# Designing a nanobody against a bacteriophage head-tail adaptor

A glutamate projects from a strand of the Bacteroides bacteriophage head-tail adaptor, placing a negative charge beside a hydrophobic patch of phenylalanine, isoleucine and leucine. What should a nanobody offer such a surface? Every structure and binding outcome here is computed, not measured.

The target sequence: MRAALLREFIIIYRYENIQSETGQITKEKKEIALLRAYRLKSTGQNKEVAKELFDSQSIVFQIRYFPDIQDSDIISYKDTEYKITFIDENIWDRTLKITVQKINK

The starting nanobody: QVQLVETGGGLVQPGGSLRLSCTASGFSSSYLLGTWYRQAPGKQRELVAVITLRSGLTNYTDSVRGRFTISRDNTKNMVYLQMNSLKPEDTAVYYCNVDYSSSWGQGTQVTVSS

Modelled complex:
């Protein structure tokens, strides 16, 4: 994947349980990574299938291989949070395509 | 709304260094992302560097990696860009932003010329 295509940035967030000295457990949101990303556009060949897979709140990002990513991670893009719905690894070019959907609120 | 002020630009010879400063004013102490962009005449504005303001993770466009360093001072609501080994192709107006705001400052001119 050409570096010139990586014009976007995403932040990967992960919630982790933190136990206080009193034994209380709270969830803390941690920044895991700040990655360059390519926002993929739909092609005409896949337009009908893409419409069923993507509602108006879905995005596909292509990033370079990042092995620590987890399905439960939250993606922040342009001040909006998205949940990961699918991770598609391309072993041959060492990239990931991550499909994300906007978290409503 | 956020107000952004860029300073520190100037004229410098090739190989020189400059340090840009960005002051973000507004009533938020929780900005998450600091960014630097640049725009040369006749070209589109391009992203140069980004930093997560809480954790300090950084990333750069390839043309500046190893030469530029983005940093922050959260106590002063400032974001910095240290530019070393400057080249004529770094000549541009430099702009900062926080959290992808719709607000822009006037920018600061950097000119690298012998």
């Amino acid at each position: 994947m050409r570096a010139a295509l990586l014009r976007e940035f995403i932040i990967i967030y992960r919630y982790e349980n933190i136990q206080s000295e009193t034994g209380q457990i709270t969830k803390e949101k941690k920044e895991i990574a700040l990655l360059r990303a390519y926002r993929l556009k739909s092609t005409g060949q896949n337009k009908e299938v893409a419409k069923e897979l993507f509602d108006s709140q879905s995005i596909v990002f292509q990033i370079r291989y990042f092995p620590d990513i987890q399905d439960s991670d939250i993606i922040s893009y342009k001040d909006t949070e998205y949940k990961i719905t699918f991770i598609d690894e391309n072993i041959w070019d060492r990239t990931l395509k991550i499909t994300v959907q906007k978290i409503n609120k | 709304q956020v107000q952004l002020v860029e300073t520190g630009g100037g004229l410098v010879q090739p190989g020189g260094s400059l340090r840009l400063s960005c002051t973000a004013s507004g009533f938020s102490s929780s900005y998450l992302l600091g960014t630097w962009y640049r725009q040369a005449p006749g070209k589109q504005r391009e992203l140069v560097a980004v930093i997560t303001l809480r954790s300090g993770l950084t990333n750069y466009t390839d043309s500046v990696r190893g030469r530029f360093t983005i940093s922050r001072d959260n106590t002063k609501n400032m974001v910095y860009l240290q530019m070393n080994s400057l080249k004529p192709e770094d000549t541009a107006v430099y702009y900062c932003n926080v959290d992808y705001s719709s607000s822009w400052g006037q920018g600061t001119q950097v000119t690298v010329s012998s």

Numbering runs sequentially along each chain, without an antibody scheme. Residues belong to the nanobody unless marked as the target's.

At the start, framework Leu47 and CDR2 Val50 rest on target Phe9. In CDR2, Thr52 and Ser55 hydrogen-bond to target Glu31, and Asn59 to the backbone of target Leu34. Each variant is made from the current lead, initially this design, and compared with it.

## Leu53Phe

What does an aromatic ring do at this CDR2 position? Computed binding is essentially unchanged, and the starting design stays. Neither leucine nor phenylalanine makes a lasting contact with the target.

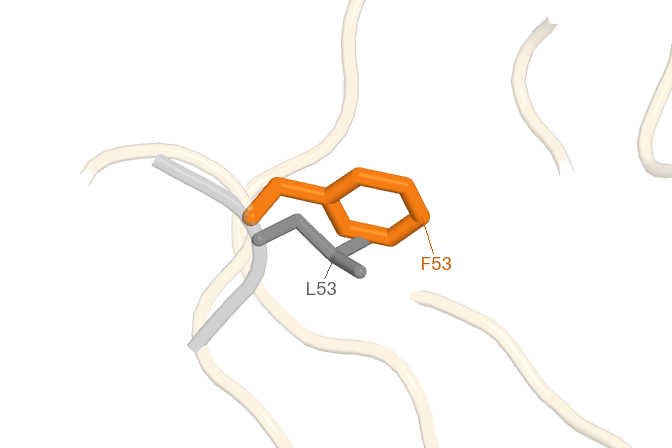
Leu53Phe, with the old side chain gray and the new orange; target residues, blue in other close-ups, are too distant to appear. Only one of the repeated predictions is pictured each time, with dashes for its possible hydrogen bonds; the text follows the consensus of the predictions, so the two can differ.

## Leu33Tyr + Leu53Phe + Arg54Lys + Tyr100Asp

What if all three CDRs change together? Predicted affinity is higher, and this variant becomes the current lead.

In CDR1, Tyr33 lies against target Ile11, which leucine only grazes. In CDR2, Phe53 brushes target Glu31, and Lys54 replaces arginine's faint contact there with a backbone hydrogen bond. In CDR3, position 100 shifts from target Lys78 to target Asp79. The added packing and hydrogen bond plausibly help, but no single mutation can take the credit.

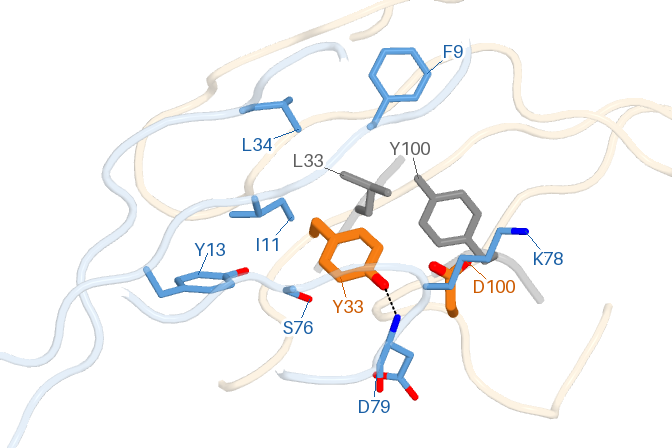
Tyr100Asp + Leu33Tyr near target Ile11, Lys78 and Asp79.

## Tyr33His + Asp99Glu

How do a smaller ring and a longer acid fare? The pair is predicted to impair binding and is dropped. His33 still meets target Ile11, and CDR3 Glu99, like aspartate, only skims target Asp79. The contacts do not explain the loss.

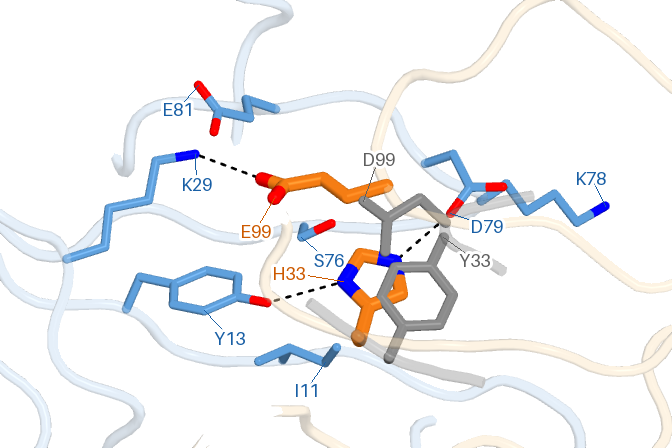
Tyr33His + Asp99Glu with target Ile11 and Asp79.

## Tyr33Asp

What about an acid at position 33? Computed binding goes down sharply, and the model cannot place the nanobody reliably. A short, charged side chain is probably a poor substitute for a ring covering hydrophobic target Ile11.

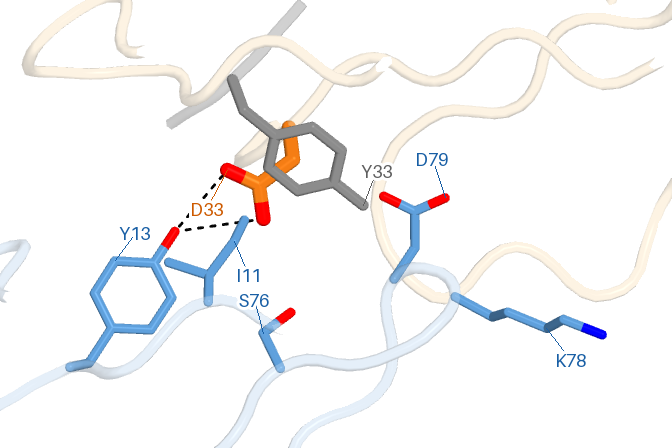
Tyr33Asp beside target Ile11, Tyr13 and Asp79.

## Lys54Tyr + Gly56Lys

What happens when CDR2's lysine moves two places along, leaving a tyrosine behind? By the model, this variant is far less likely to bind, and it has no dependable pose. In the current lead, Lys54's backbone bonds to target Glu31 and Gly56 lightly touches it. Either mutation might disturb that turn.

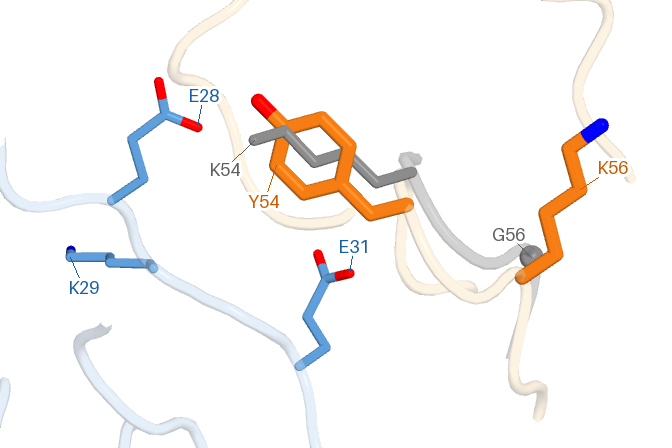
Lys54Tyr + Gly56Lys with target Glu28, Lys29 and Glu31.

## Tyr33Leu + Thr52Ser + Ser55Thr + Asp100Ser

Does swapping CDR2's serine and threonine matter, alongside changes in the other loops? Predicted affinity is much lower, and the docking is uncertain. Both hydroxyls survive, but their bonds to target Glu31 may need exact geometry. Removing Tyr33 from target Ile11, or Asp100 from target Asp79, could also contribute.

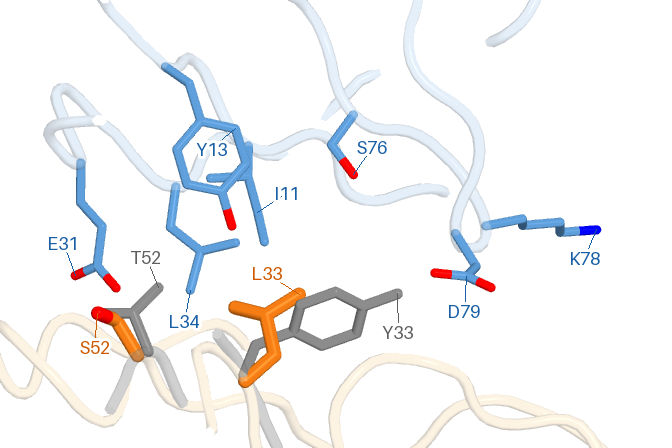
Tyr33Leu + Thr52Ser laid onto the earlier pose, near target Ile11, Glu31 and Leu34.

## Leu32Lys + Thr52Gln

What do two long polar side chains bring to CDR1 and CDR2? The variant is predicted to bind far worse, with no trustworthy placement. Leu32's packing against target Tyr13 is given up, as is Thr52's compact fit against target Glu31 and Leu34. This pair alone cannot tell us which matters.

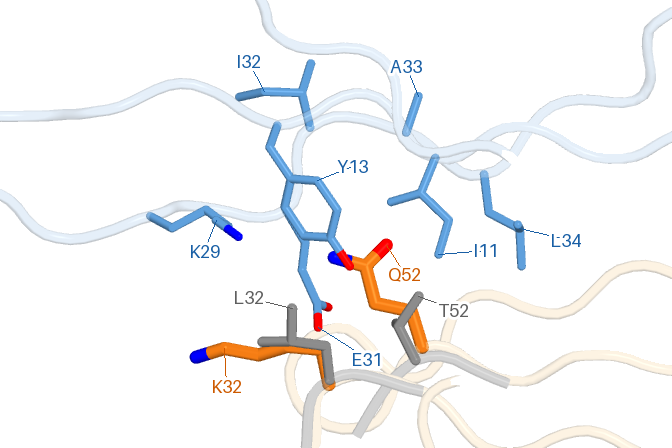
Thr52Gln + Leu32Lys laid onto the earlier pose, near target Tyr13, Glu31 and Leu34.

## Ser55Ala + Leu57Arg + Thr58Asn + Asn59Tyr

What if the latter half of CDR2 is rewritten? Computed binding falls steeply, and no clear complex emerges. The mutations remove Ser55's hydroxyl at target Glu31, Leu57's cover over target Ala33 and Leu34, and Asn59's amide at the backbone of target Leu34. Any of these could be costly, while Thr58 has little contact to lose.

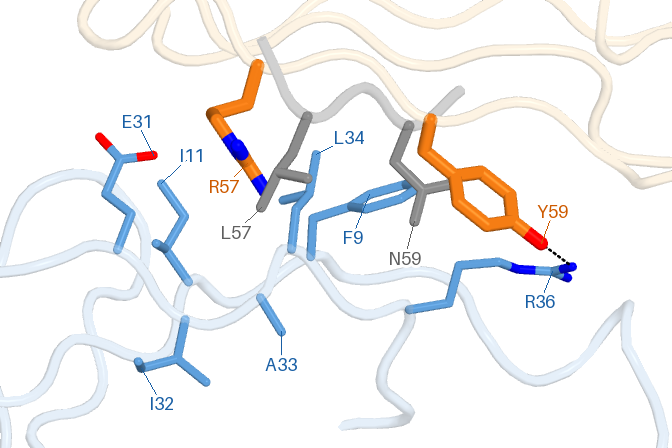
Asn59Tyr + Leu57Arg with target Ala33, Leu34 and Arg36.

## Thr52Ile + Ser55Asn + Leu57Ala + Asp100Leu

How does redistributing hydrophobic side chains across CDR2 and CDR3 turn out? It is predicted to impair binding severely, leaving the pose unresolved. Isoleucine cannot make Thr52's side-chain bond to target Glu31, and alanine lacks Leu57's reach toward target Ala33 and Leu34. Both are suspects, though the other two mutations cannot be excluded.

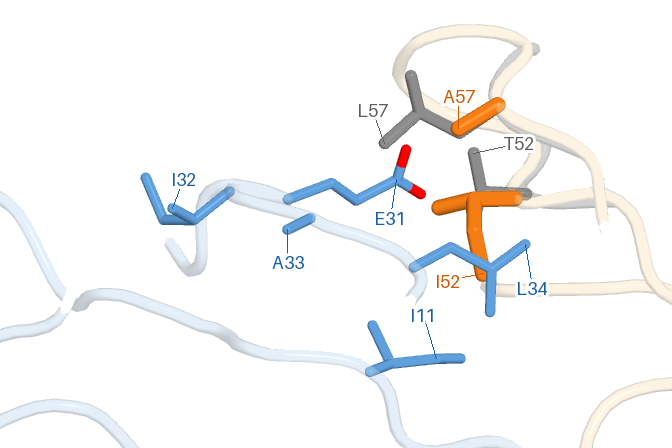
Thr52Ile + Leu57Ala laid onto the earlier pose, near target Glu31, Ala33 and Leu34.

## Gly56Asp

Does it matter if CDR2's glycine becomes an acid? Predicted affinity holds about level, and the current lead stays. Glycine only grazes target Glu31 and aspartate has no persistent contact, so the new charge probably faces solvent.

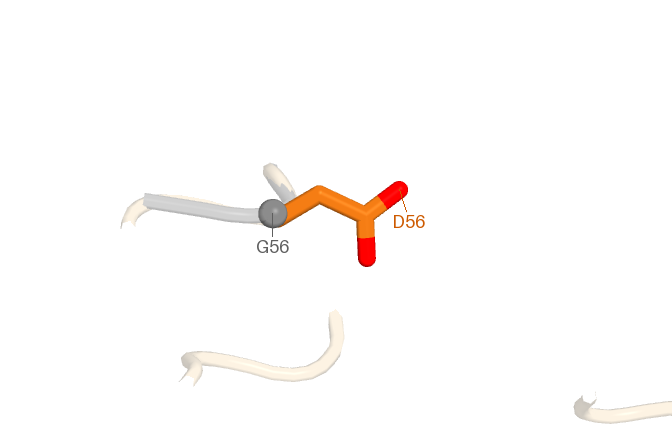
Gly56Asp, with no target residue near enough to draw.

## Phe53Glu

And an acid three places earlier? This variant is much less likely to bind, by the model, which finds no convincing pose. Phe53 hardly touches the target, so lost contact explains little. Repulsion from target Glu31 or a changed loop shape is possible.

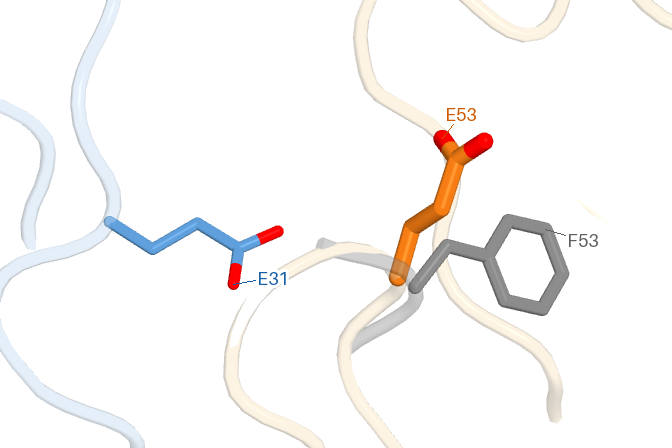
Phe53Glu laid onto the earlier pose, beside target Glu31.

## Leu32Asn + Lys54His + Leu57Val + Thr58Trp

What follows from replacing two leucines and adding two rings? Computed binding drops a long way, and the new contacts cannot be read with confidence. Packing may suffer where Leu32 meets target Tyr13 and Leu57 meets target Ala33 and Leu34, or the rings may distort CDR2.

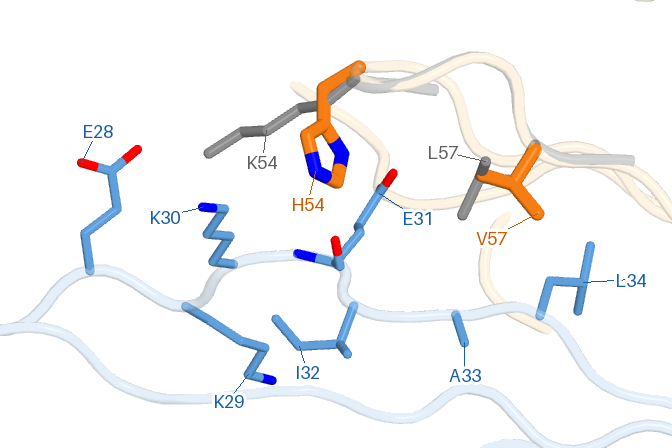
Leu57Val + Lys54His laid onto the earlier pose, near target Glu28, Glu31 and Leu34.

## Tyr33Lys + Phe53Asn

What if two aromatic residues turn polar? The variant is predicted to bind much worse, without a settled pose. Lysine presumably covers target Ile11 less well than tyrosine does, although Asn53, near target Glu31, may share the blame.

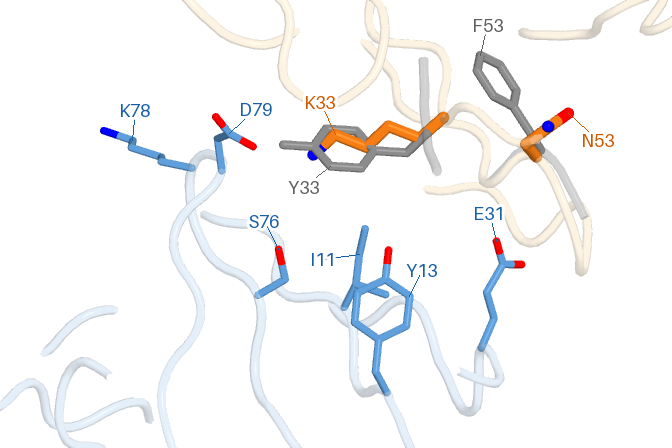
Tyr33Lys + Phe53Asn laid onto the earlier pose, near target Ile11 and Glu31.

## Gly56Ser + Asp99Ser

How do two serines fare, one in CDR2 and one in CDR3? Computed binding goes up, and both are carried forward. Ser99 settles against target Asp79, which aspartate scarcely reaches, perhaps because like charges no longer repel. Ser56 makes no stable contact, but nearby Lys54 gains a hydrogen bond to the backbone of target Lys29. Either mutation could be responsible.

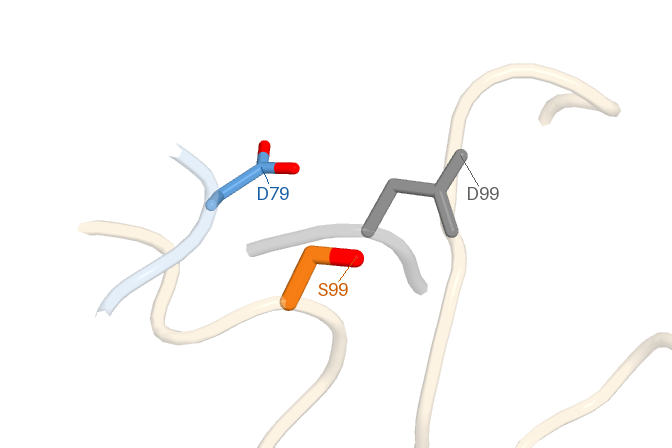
Asp99Ser beside target Asp79.

## Thr58Ser + Asn59Phe

What do a serine and a ring do at the end of CDR2? Predicted affinity is far lower, and the nanobody docks differently. Ser58 gains a backbone hydrogen bond to target Glu31, and Phe59 lies on target Ala33 and Leu34. Gone are Asn59's bond to the backbone of target Leu34 and its contact with target Arg36, which the new contacts apparently cannot replace.

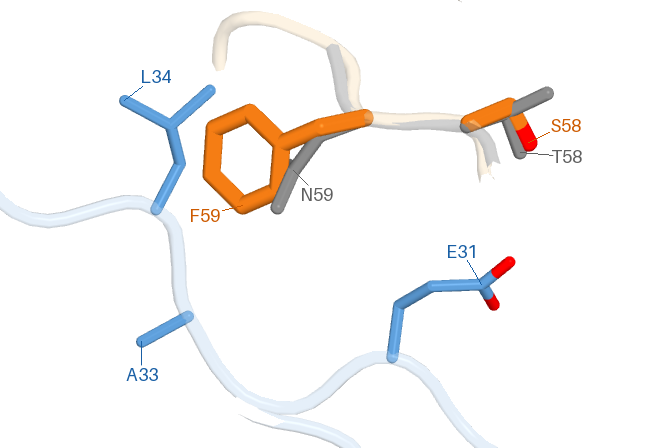
Asn59Phe + Thr58Ser, with the old binder laid onto the new pose, near target Glu31, Ala33 and Leu34.

## Leu32Phe + Tyr33Leu

Does it matter which of these CDR1 positions holds the ring? By the model, the variant is far less likely to bind, and its placement is doubtful. In the current lead, Tyr33 covers target Phe9 and Ile11 and hydrogen-bonds to the backbone of target Asp79. Leucine has neither ring nor hydroxyl, and phenylalanine at the more peripheral position 32 seems unable to compensate.

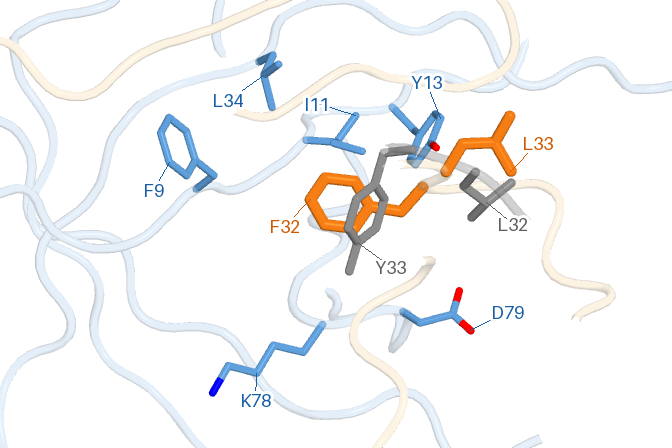
Tyr33Leu + Leu32Phe with target Phe9, Ile11, Tyr13 and Asp79.

## Leu32Lys

What does lysine at position 32 do alone? It is predicted to improve binding greatly, giving a new current lead. Where leucine merely brushes target Tyr13 and Asp79, lysine forms a salt bridge with that aspartate, the likely source of the gain. In the framework, Tyr60 adds a backbone hydrogen bond to target Arg36, and Asp62 meets target Ala3.

This points to Thr52Gln as the trouble in the earlier pairing, although that variant also lacks Ser56 and Ser99.

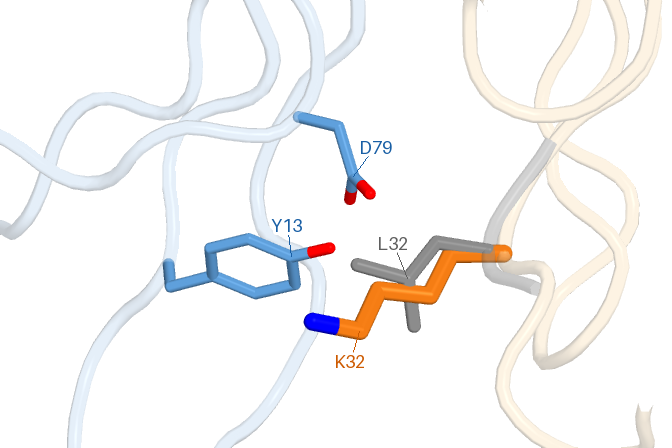
Leu32Lys with target Tyr13 and Asp79.

## Tyr33Phe + Thr35Lys + Val50Ile + Ser55Pro

What happens when two conservative mutations accompany a lysine and a proline? Computed binding goes down heavily, with no credible pose. Phe33 lacks the hydroxyl for the backbone of target Asp79, and Pro55 cannot donate hydrogen bonds to target Glu31. Thr35 and Val50 both sit against target Phe9, where charge or extra bulk may fit badly. These effects cannot be separated.

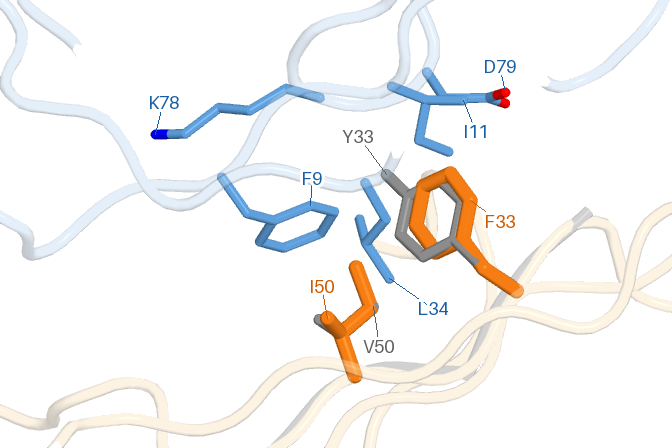
Tyr33Phe + Val50Ile laid onto the earlier pose, near target Phe9, Ile11 and Leu34.

## What does this target want from a binder?

The best design carries Leu32Lys + Leu33Tyr + Leu53Phe + Arg54Lys + Gly56Ser + Asp99Ser + Tyr100Asp. It is predicted to bind far better than the start, with a confidently modelled interface.

Its sequence: QVQLVETGGGLVQPGGSLRLSCTASGFSSSYKYGTWYRQAPGKQRELVAVITFKSSLTNYTDSVRGRFTISRDNTKNMVYLQMNSLKPEDTAVYYCNVSDSSSWGQGTQVTVSS

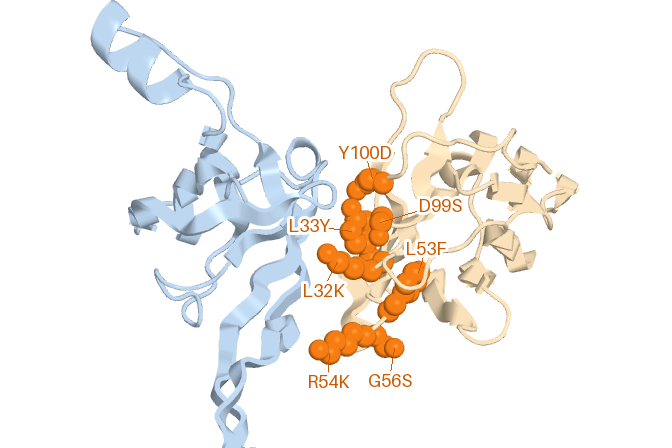
The final complex, with the target pale blue, the binder pale orange and the side chains that differ from the start as orange spheres.

The predictions favor a covered hydrophobic center. Tyr33, Thr35, Leu47, Val50 and Leu57 lie over target Phe9, Ile11 and Leu34, with tyrosine supplying both a ring and a hydrogen bond. Beside them, the favored side chains are small and polar: Thr52 and Ser55 for target Glu31, and Asn59 for the backbone of target Leu34. Most of these preferences rest on contacts and combined mutations.

At the rim, the predictions favor complementary charge: Lys32 and neutral Ser99 at target Asp79, Lys54 at target Glu28, and Asp62 at target Arg36 and Arg64. Position 56 accepts glycine, serine or aspartate. The model argues against aspartate at 33, glutamate at 53, and combinations that replace Tyr33 or CDR2's hydrogen-bonding side chains.